# Reading a minibinder's interface with the protease Prp

The surface this binder covers is largely helical, with hydrophobic side chains lying among polar and charged ones. It belongs to the ribosomal processing cysteine protease Prp from Shuttleworthia. The binder, 78 residues long, meets it with its second and third helices.

Target sequence: MISVTVTKEKGEFRRLYLLGHAGYADTDDVVCAAVSALVLNTINAIETFTEDHFSIGEDPGQGMIDFQFEDTVSHDSHLLMETMILGIRKIIDSYGETYVSFNTQEV

Starting binder: MSLSEEEREELEEALEELRRVVEEIRERLGGPAGDAAEAIAEAYVERAEEAGGDVEVARFLLENAPRVLRSFLAERSQ

Co-folded model of the target and the binder:
Amino acid sequence: MISVTVTKEKGEFRRLYLLGHAGYADTDDVVCAAVSALVLNTINAIETFTEDHFSIGEDPGQGMIDFQFEDTVSHDSHLLMETMILGIRKIIDSYGETYVSFNTQEV
Amino acid sequence: MSLSEEEREELEEALEELRRVVEEIRERLGGPAGDAAEAIAEAYVERAEEAGGDVEVARFLLENAPRVLRSFLAERSQ
């Protein structure tokens, strides 16, 4: 299962944390590939389209991505994050909660 | 939404490419992969439509969706 955790503070995005593998297939796991492509390209779009500051940590072996906004989240980054979340929810709708879990935390 | 002819053409090309990539994924990787690709594409389209008259946001979202999906294909074909 891929665990996706989005952290917000007073409605503002703070952190995106992924850990694990979907376990949909032993090889060519389409669920893992879809989530990874969506998340990594969202981060790339934030870097390219906005001037927002963030840090990122990765461990491909564990399926880990740790993305944290360092300060203000621009309107465009907010839209990109919401689009990514919608995409993850649609992947869950397609494959079921066995492979991807999604959780929002307020701090 | 007020779009220039160039903006409309770009969005239409992005939508066409998006549909083609989803079908390619479904043909090459099967129904489950096609469903994942469609879910991603649908999210981008829905969000672009919700952007209202902000053509820059809509263009960016619709241009990014094919890149996400092709990244998915490229990794699976290795």

Every structure and every change in binding described here comes from computation, not experiment. Each variant is built on the best design so far and compared with it, and all replacements are in the binder.

## R47K

R47, on helix 2, forms a salt bridge with the target's E82 and rests against T83. Does a lysine here bind more tightly than the starting design?

Prediction: yes, it binds more tightly, and R47K is kept. Lysine preserves both contacts and also reaches the target's L86. Its slimmer chain may fit this spot better while still supplying the positive charge.

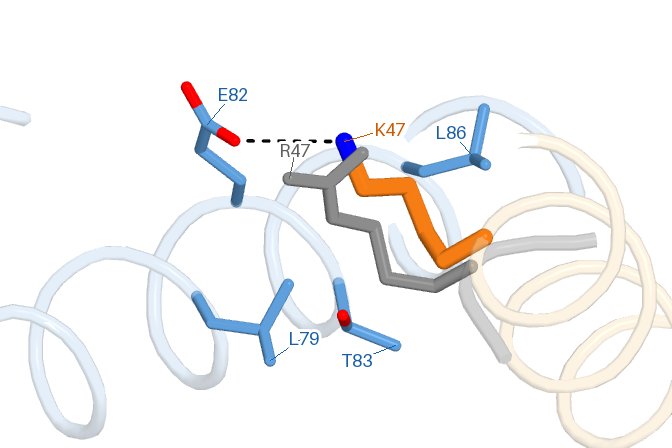
R47K beside the target's E82, T83 and L86, with the old side chain gray, the new one orange and target residues blue. These views use one predicted model apiece and draw its polar contacts as dashes; some don't hold up in repeat predictions, and the text doesn't count them.

## A43E + R67D

A43, on helix 2, lies against the target's L86 and K90. R67, on helix 3, hydrogen-bonds to the target's N41. Would you agree that two acidic replacements make a better binder?

Prediction: disagree; it binds far worse, and the pair is dropped. No reliable bound arrangement emerges. Glutamate may crowd the space alanine filled, and aspartate reverses a charge and shortens the reach, but their effects cannot be separated.

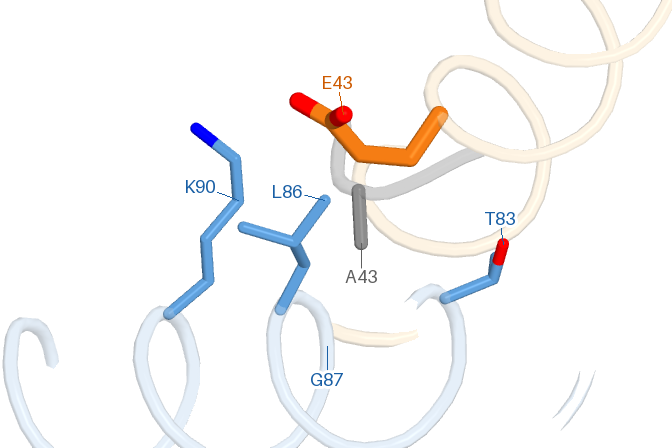
A43E with the target's T83, L86, G87 and K90.

## L61Y

L61, on helix 3, touches the target's L79. How would the binder fare with tyrosine here?

Prediction: likely far worse, so leucine stays. The complex cannot be modelled with confidence. A large, rigid ring may simply lack room at this position.

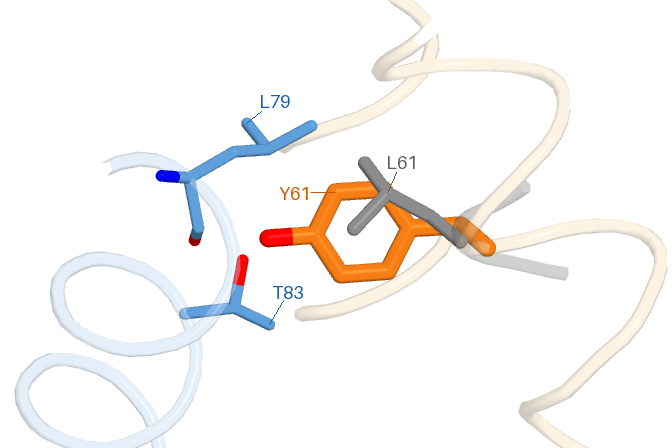
L61Y, overlaid on the earlier design's pose, with the target's L79 and T83.

## A39L

A39, on helix 2, sits against the target's K90 and I91. After A39L, how well does the binder bind?

Prediction: probably far better than before, and A39L is carried forward. Leucine keeps those neighbors and extends to the target's S94 and Y95, although the binder's backbone hydrogen bonds to Y95 disappear. A larger hydrophobic group plausibly fills space that alanine left empty.

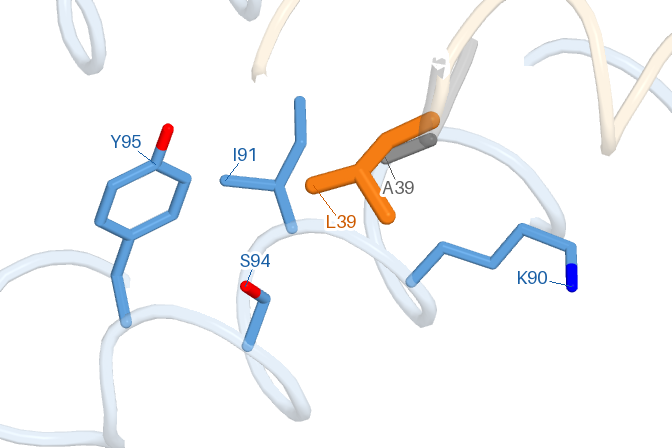
A39L with the target's K90, I91, S94 and Y95.

## F72A

F72, on helix 3, covers the target's A33, A34 and A37. Where does an alanine variant land relative to the best design so far?

Prediction: far below it, so phenylalanine stays. Alanine only grazes the target's A37. A patch of such short side chains probably needs the binder to supply the bulk.

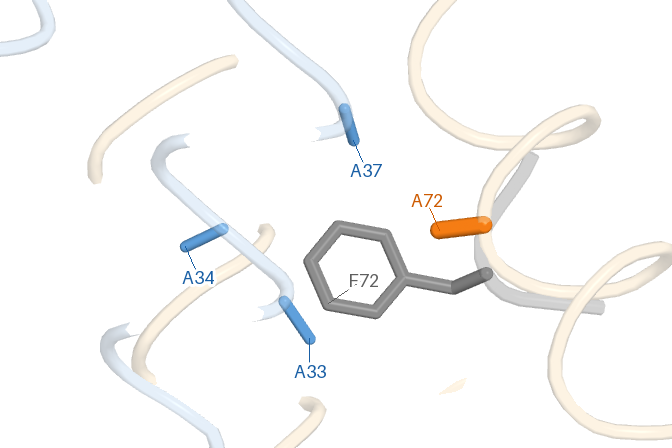
F72A with the target's A33, A34 and A37.

## S71I

S71, on helix 3, hydrogen-bonds to the target's N41. What is isoleucine likely to do to binding?

Prediction: likely enhance it, and S71I is adopted. Isoleucine nestles against the target's A37, L40 and N41, while the binder's N64 and R67 pick up hydrogen bonds to N41. The gain may come from covering hydrophobic surface without leaving that amide unpartnered.

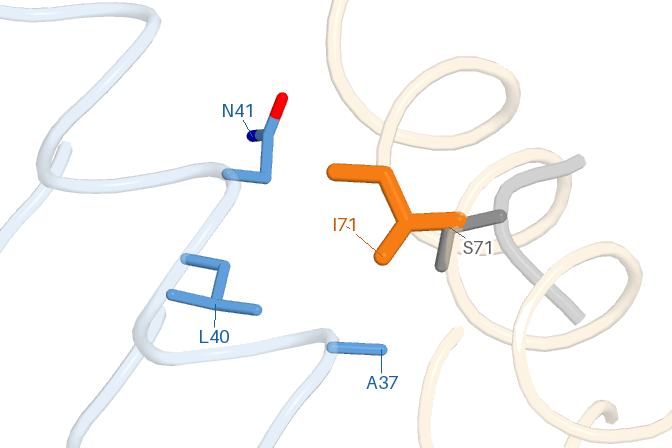
S71I with the target's A37, L40 and N41.

## A36V

A36, on helix 2, only brushes the target's V30, A34, I91 and Y95. Does valine give tighter binding than the best design so far?

Prediction: no, binding is essentially unchanged, and alanine stays. Valine makes firmer contact with the target's V30, A34 and Y95. However, the binder's F72 loses V30 and R76 loses a hydrogen bond to the backbone of the target's D28, which may cancel the gain.

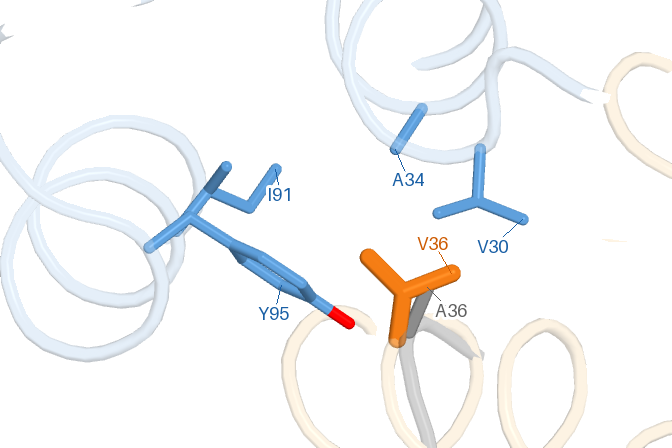
A36V with the target's V30, A34, I91 and Y95.

## F60V

F60, on helix 3, leans on the target's F49, D76 and L80. Suppose someone claims that F60V is a better binder: do you agree?

Prediction: disagree; it binds worse and is set aside. Valine manages only a light touch on the target's L80. It appears too short to span this largely hydrophobic patch.

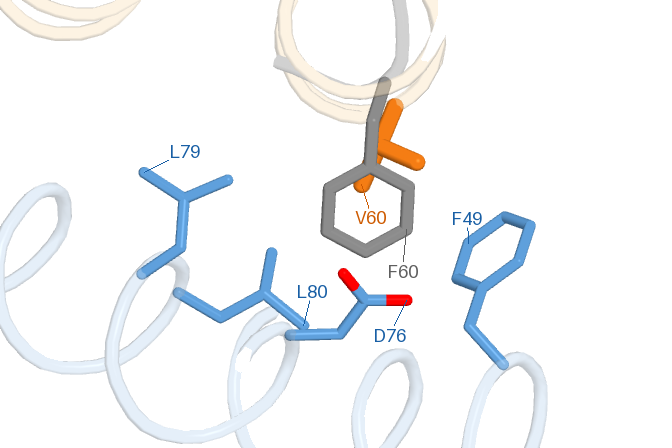
F60V with the target's F49, D76, L79 and L80.

## L61V

In the current design, L61 makes only faint contact with the target's L79 and T83. Were it valine, how would the binder fare?

Prediction: likely on par, so leucine remains. Valine just skims the target's T83. Leucine seems to contribute little here, so trimming it costs little.

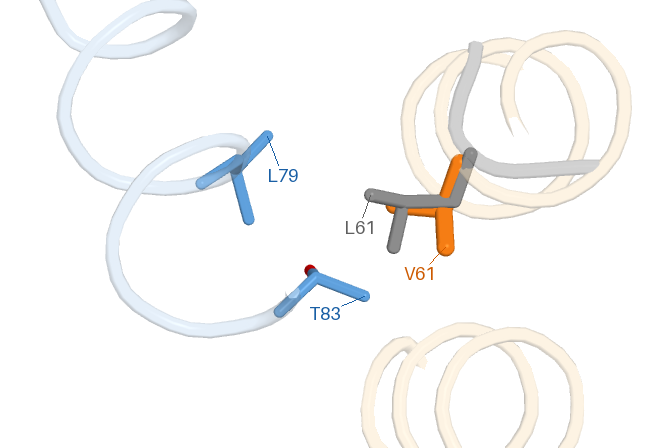
L61V with the target's L79 and T83.

## N64M

N64, on helix 3, hydrogen-bonds to the target's N41. How well does the binder bind with methionine in its place?

Prediction: probably about as well as before, and N64M is not kept. Methionine lies against the target's N41, A45, F49 and L80 but gives up the hydrogen bond. The added burial may merely offset that loss.

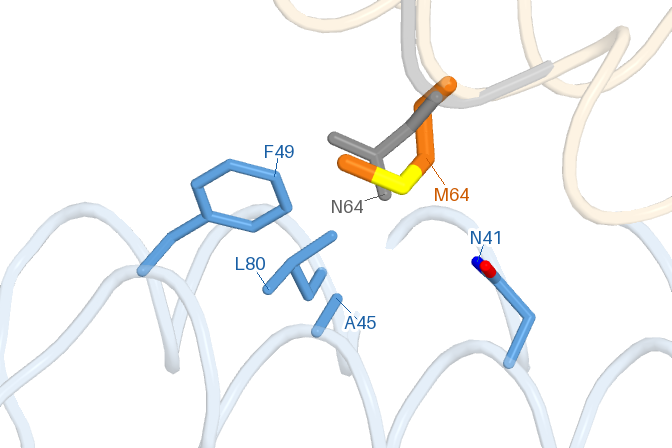
N64M with the target's N41, A45, F49 and L80.

## N64Q + E75I

N64 still bonds to the target's N41, and E75, further along helix 3, hydrogen-bonds to the target's S36. Where does this double variant land?

Prediction: above the best design so far, and both replacements are kept. Glutamine retains the bond to N41 and reaches the target's L80, while isoleucine exchanges the S36 bond for contact with the target's A33. Both add nonpolar contact, so either or both could be responsible.

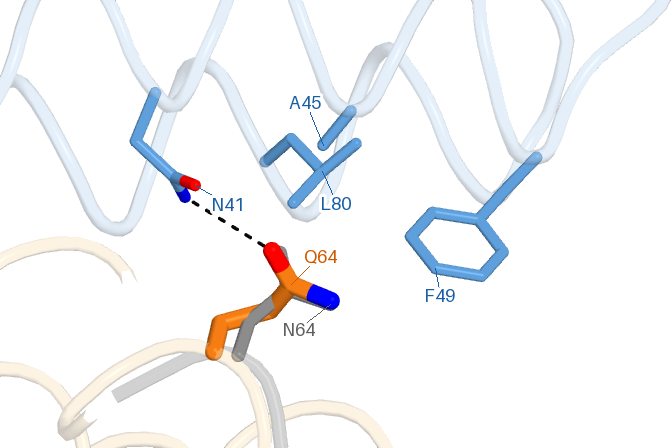
N64Q with the target's N41, A45, F49 and L80.

## V68A

V68, on helix 3, fits against the target's A37, L38 and N41. What is alanine likely to do to binding?

Prediction: likely nothing, and valine stays. Alanine retains only the N41 contact. The binder's F72 now reaches the target's A37 and Y44 hydrogen-bonds to N41, so neighbors may be compensating.

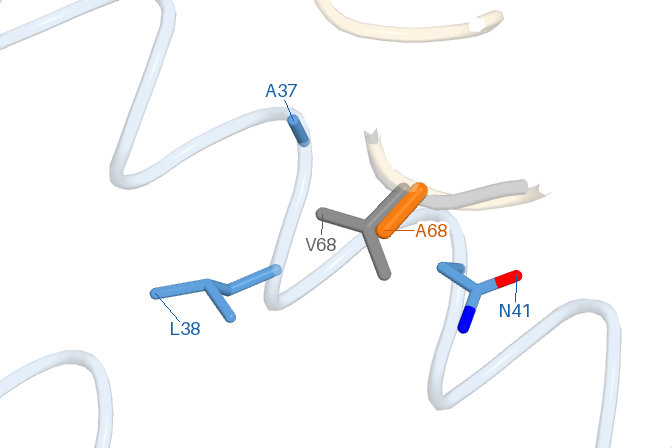
V68A with the target's A37, L38 and N41.

## L39V

By this point, L39 rests mainly on the target's K90. Does valine bind more tightly?

Prediction: no, binding is essentially unchanged, so leucine is retained. Valine contacts the target's K90 and I91. This suggests that a branched hydrophobic side chain is enough, and that leucine's extra reach is dispensable.

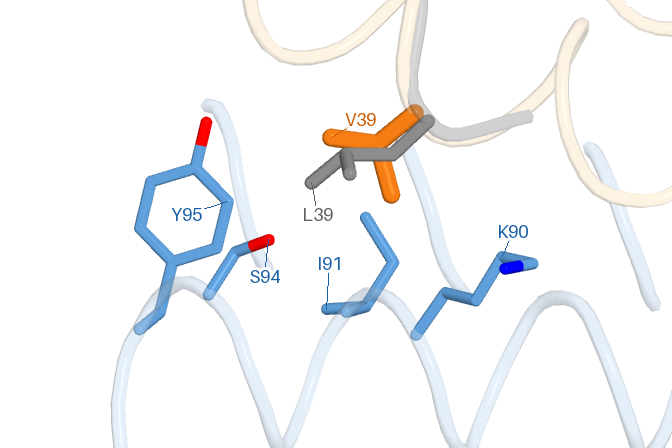
L39V with the target's K90, I91, S94 and Y95.

## A33H + R76P

The binder's A33, on helix 2, lightly touches the target's V30. R76, on helix 3, lies along the target's D29, V30 and A33 and forms a salt bridge with D29. Would you agree that this pair improves the binder?

Prediction: disagree; it binds worse, and neither replacement is kept. Histidine meets the target's D28 and V30, but proline hardly reaches D28 and forms no salt bridge. Proline also tends to disrupt helices, making it a reasonable suspect, though histidine's share is unknown.

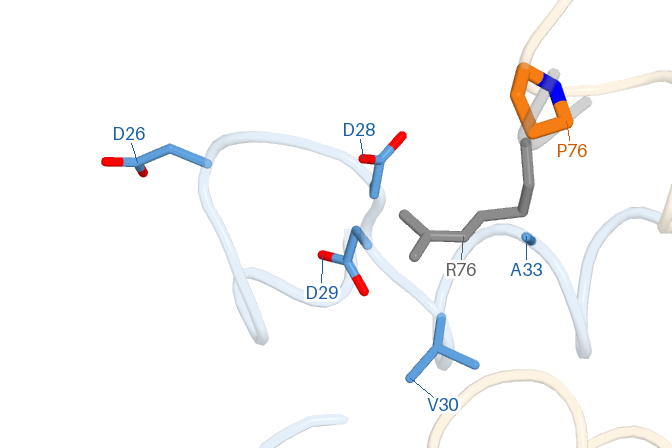
R76P with the target's D26, D28, D29, V30 and A33.

## F72H

F72 now spans the target's V30, A33 and A34. How would the binder fare with histidine there?

Prediction: likely far worse, and phenylalanine stays. Histidine holds on to the target's A33 alone. Taken with F72A, this suggests that the patch needs both size and hydrophobicity, which a smaller, polar ring cannot supply.

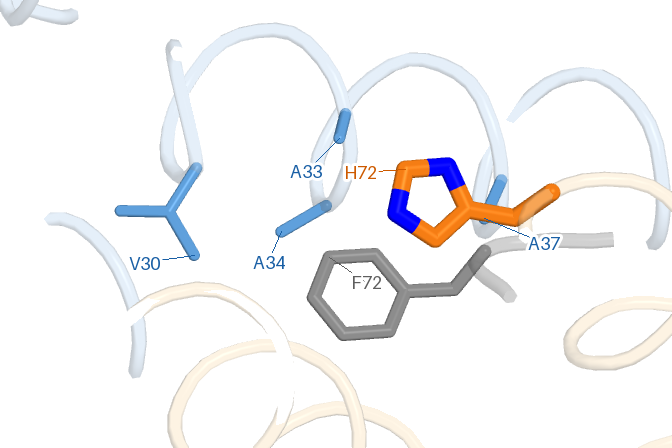
F72H with the target's V30, A33, A34 and A37.

## D35K + R67Q

D35, on helix 2, grazes the target's Y95. R67 hydrogen-bonds to the target's N41 and N44 and lies against F49. After both replacements, how well does the binder bind?

Prediction: probably about as well as before, so the pair is not adopted. Lysine gains a hydrogen bond to the target's S94, while glutamine keeps only a faint contact with N41. A gain and a loss may balance, or neither may matter much.

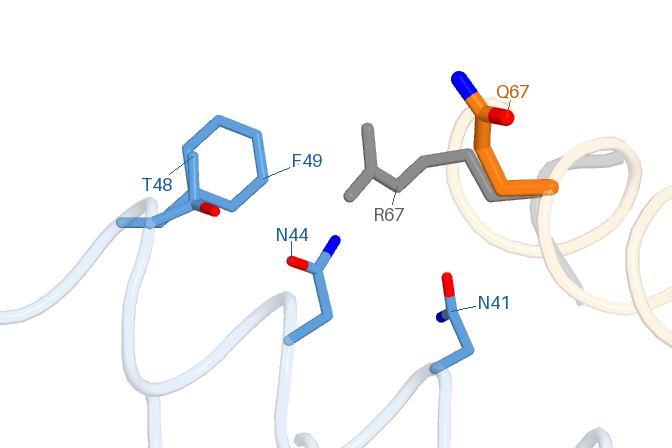
R67Q with the target's N41, N44, T48 and F49.

## A36L

A36 remains in slight contact with the target's V30, A34 and Y95. Where does a leucine variant land?

Prediction: on par with the best design so far, and alanine remains. Leucine engages the target's V30, V31, A34, I91 and Y95, while the binder's P32 loses its backbone hydrogen bond to Y95. As with valine, more contact here brings no predicted benefit.

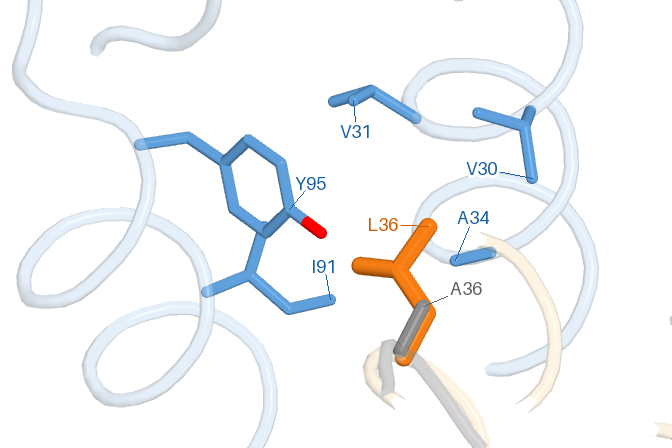
A36L with the target's V30, V31, A34, I91 and Y95.

## L61Q

L61 currently rests on the target's L79 and T83. What is glutamine likely to do to binding?

Prediction: likely nothing, so leucine stays. Glutamine substitutes a hydrogen bond to the target's T83 for the nonpolar contact. Since valine is also tolerated, tyrosine's problem looks more like bulk or shape than polarity.

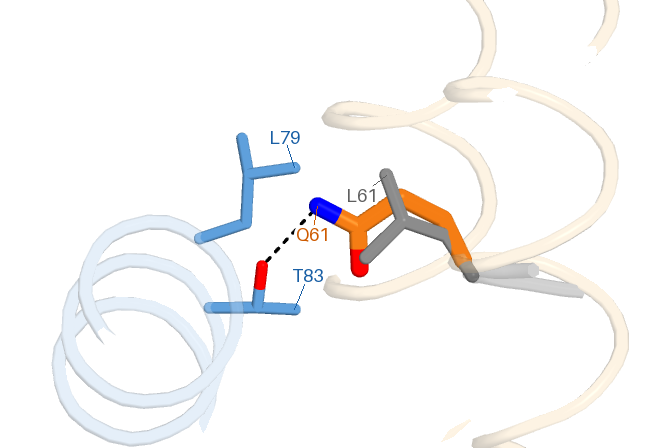
L61Q with the target's L79 and T83.

## V68L + I75V

V68 sits against the target's A37, L38 and N41, and I75 against the target's A33. Does this double variant bind more tightly?

Prediction: no; binding is far weaker, and both replacements are discarded. Valine at 75 still meets A33, but leucine at 68, despite being larger, only skims A37 and N41. It may fit poorly and displace the helix, although the pair prevents assigning blame.

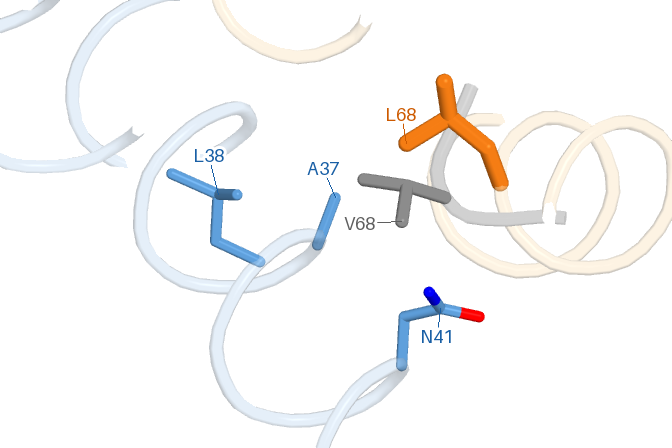
V68L with the target's A37, L38 and N41.

## What this target wants

The best design overall carries A39L + R47K + N64Q + S71I + E75I. It is predicted to bind far better than the start, with a confidently modelled interface.

Final binder: MSLSEEEREELEEALEELRRVVEEIRERLGGPAGDAAELIAEAYVEKAEEAGGDVEVARFLLEQAPRVLRIFLAIRSQ

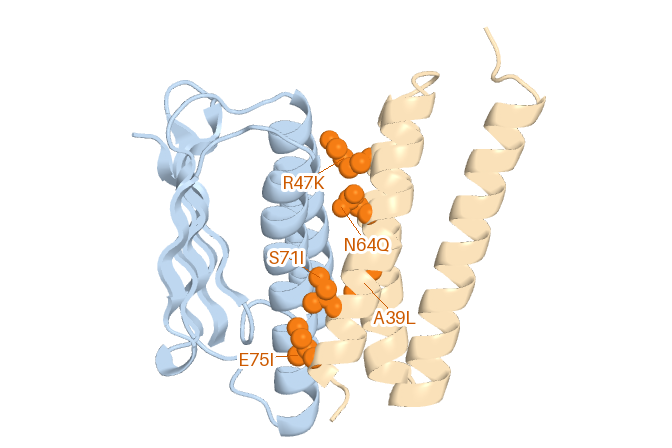
The final complex, with the target pale blue, the binder pale orange and side chains that differ from the start as orange spheres.

The predictions favor large hydrophobic side chains at two binder positions: F72 over the target's V30, A33 and A34, and F60 against its F49 and L80. They also favor branched hydrophobic residues at 39, beside the target's K90, and at 71, beside its A37 and L40.

Among polar contacts, they prefer lysine to arginine at 47, opposite the target's E82. The best model also pairs the binder's E42 and E46 with the target's K90, R76 with D29, and Q64 and R67 with N41, though the separate worth of these contacts is untested. Q64 and I75 are favored as a pair.

The predictions argue against shrinking F60 or F72, making 72 polar, or placing tyrosine at 61. They also disfavor A43E + R67D, A33H + R76P and V68L + I75V as combinations. Extra hydrophobic contact at 36, or methionine at 64, offers no expected gain, so added bulk appears to help only at particular spots on this surface.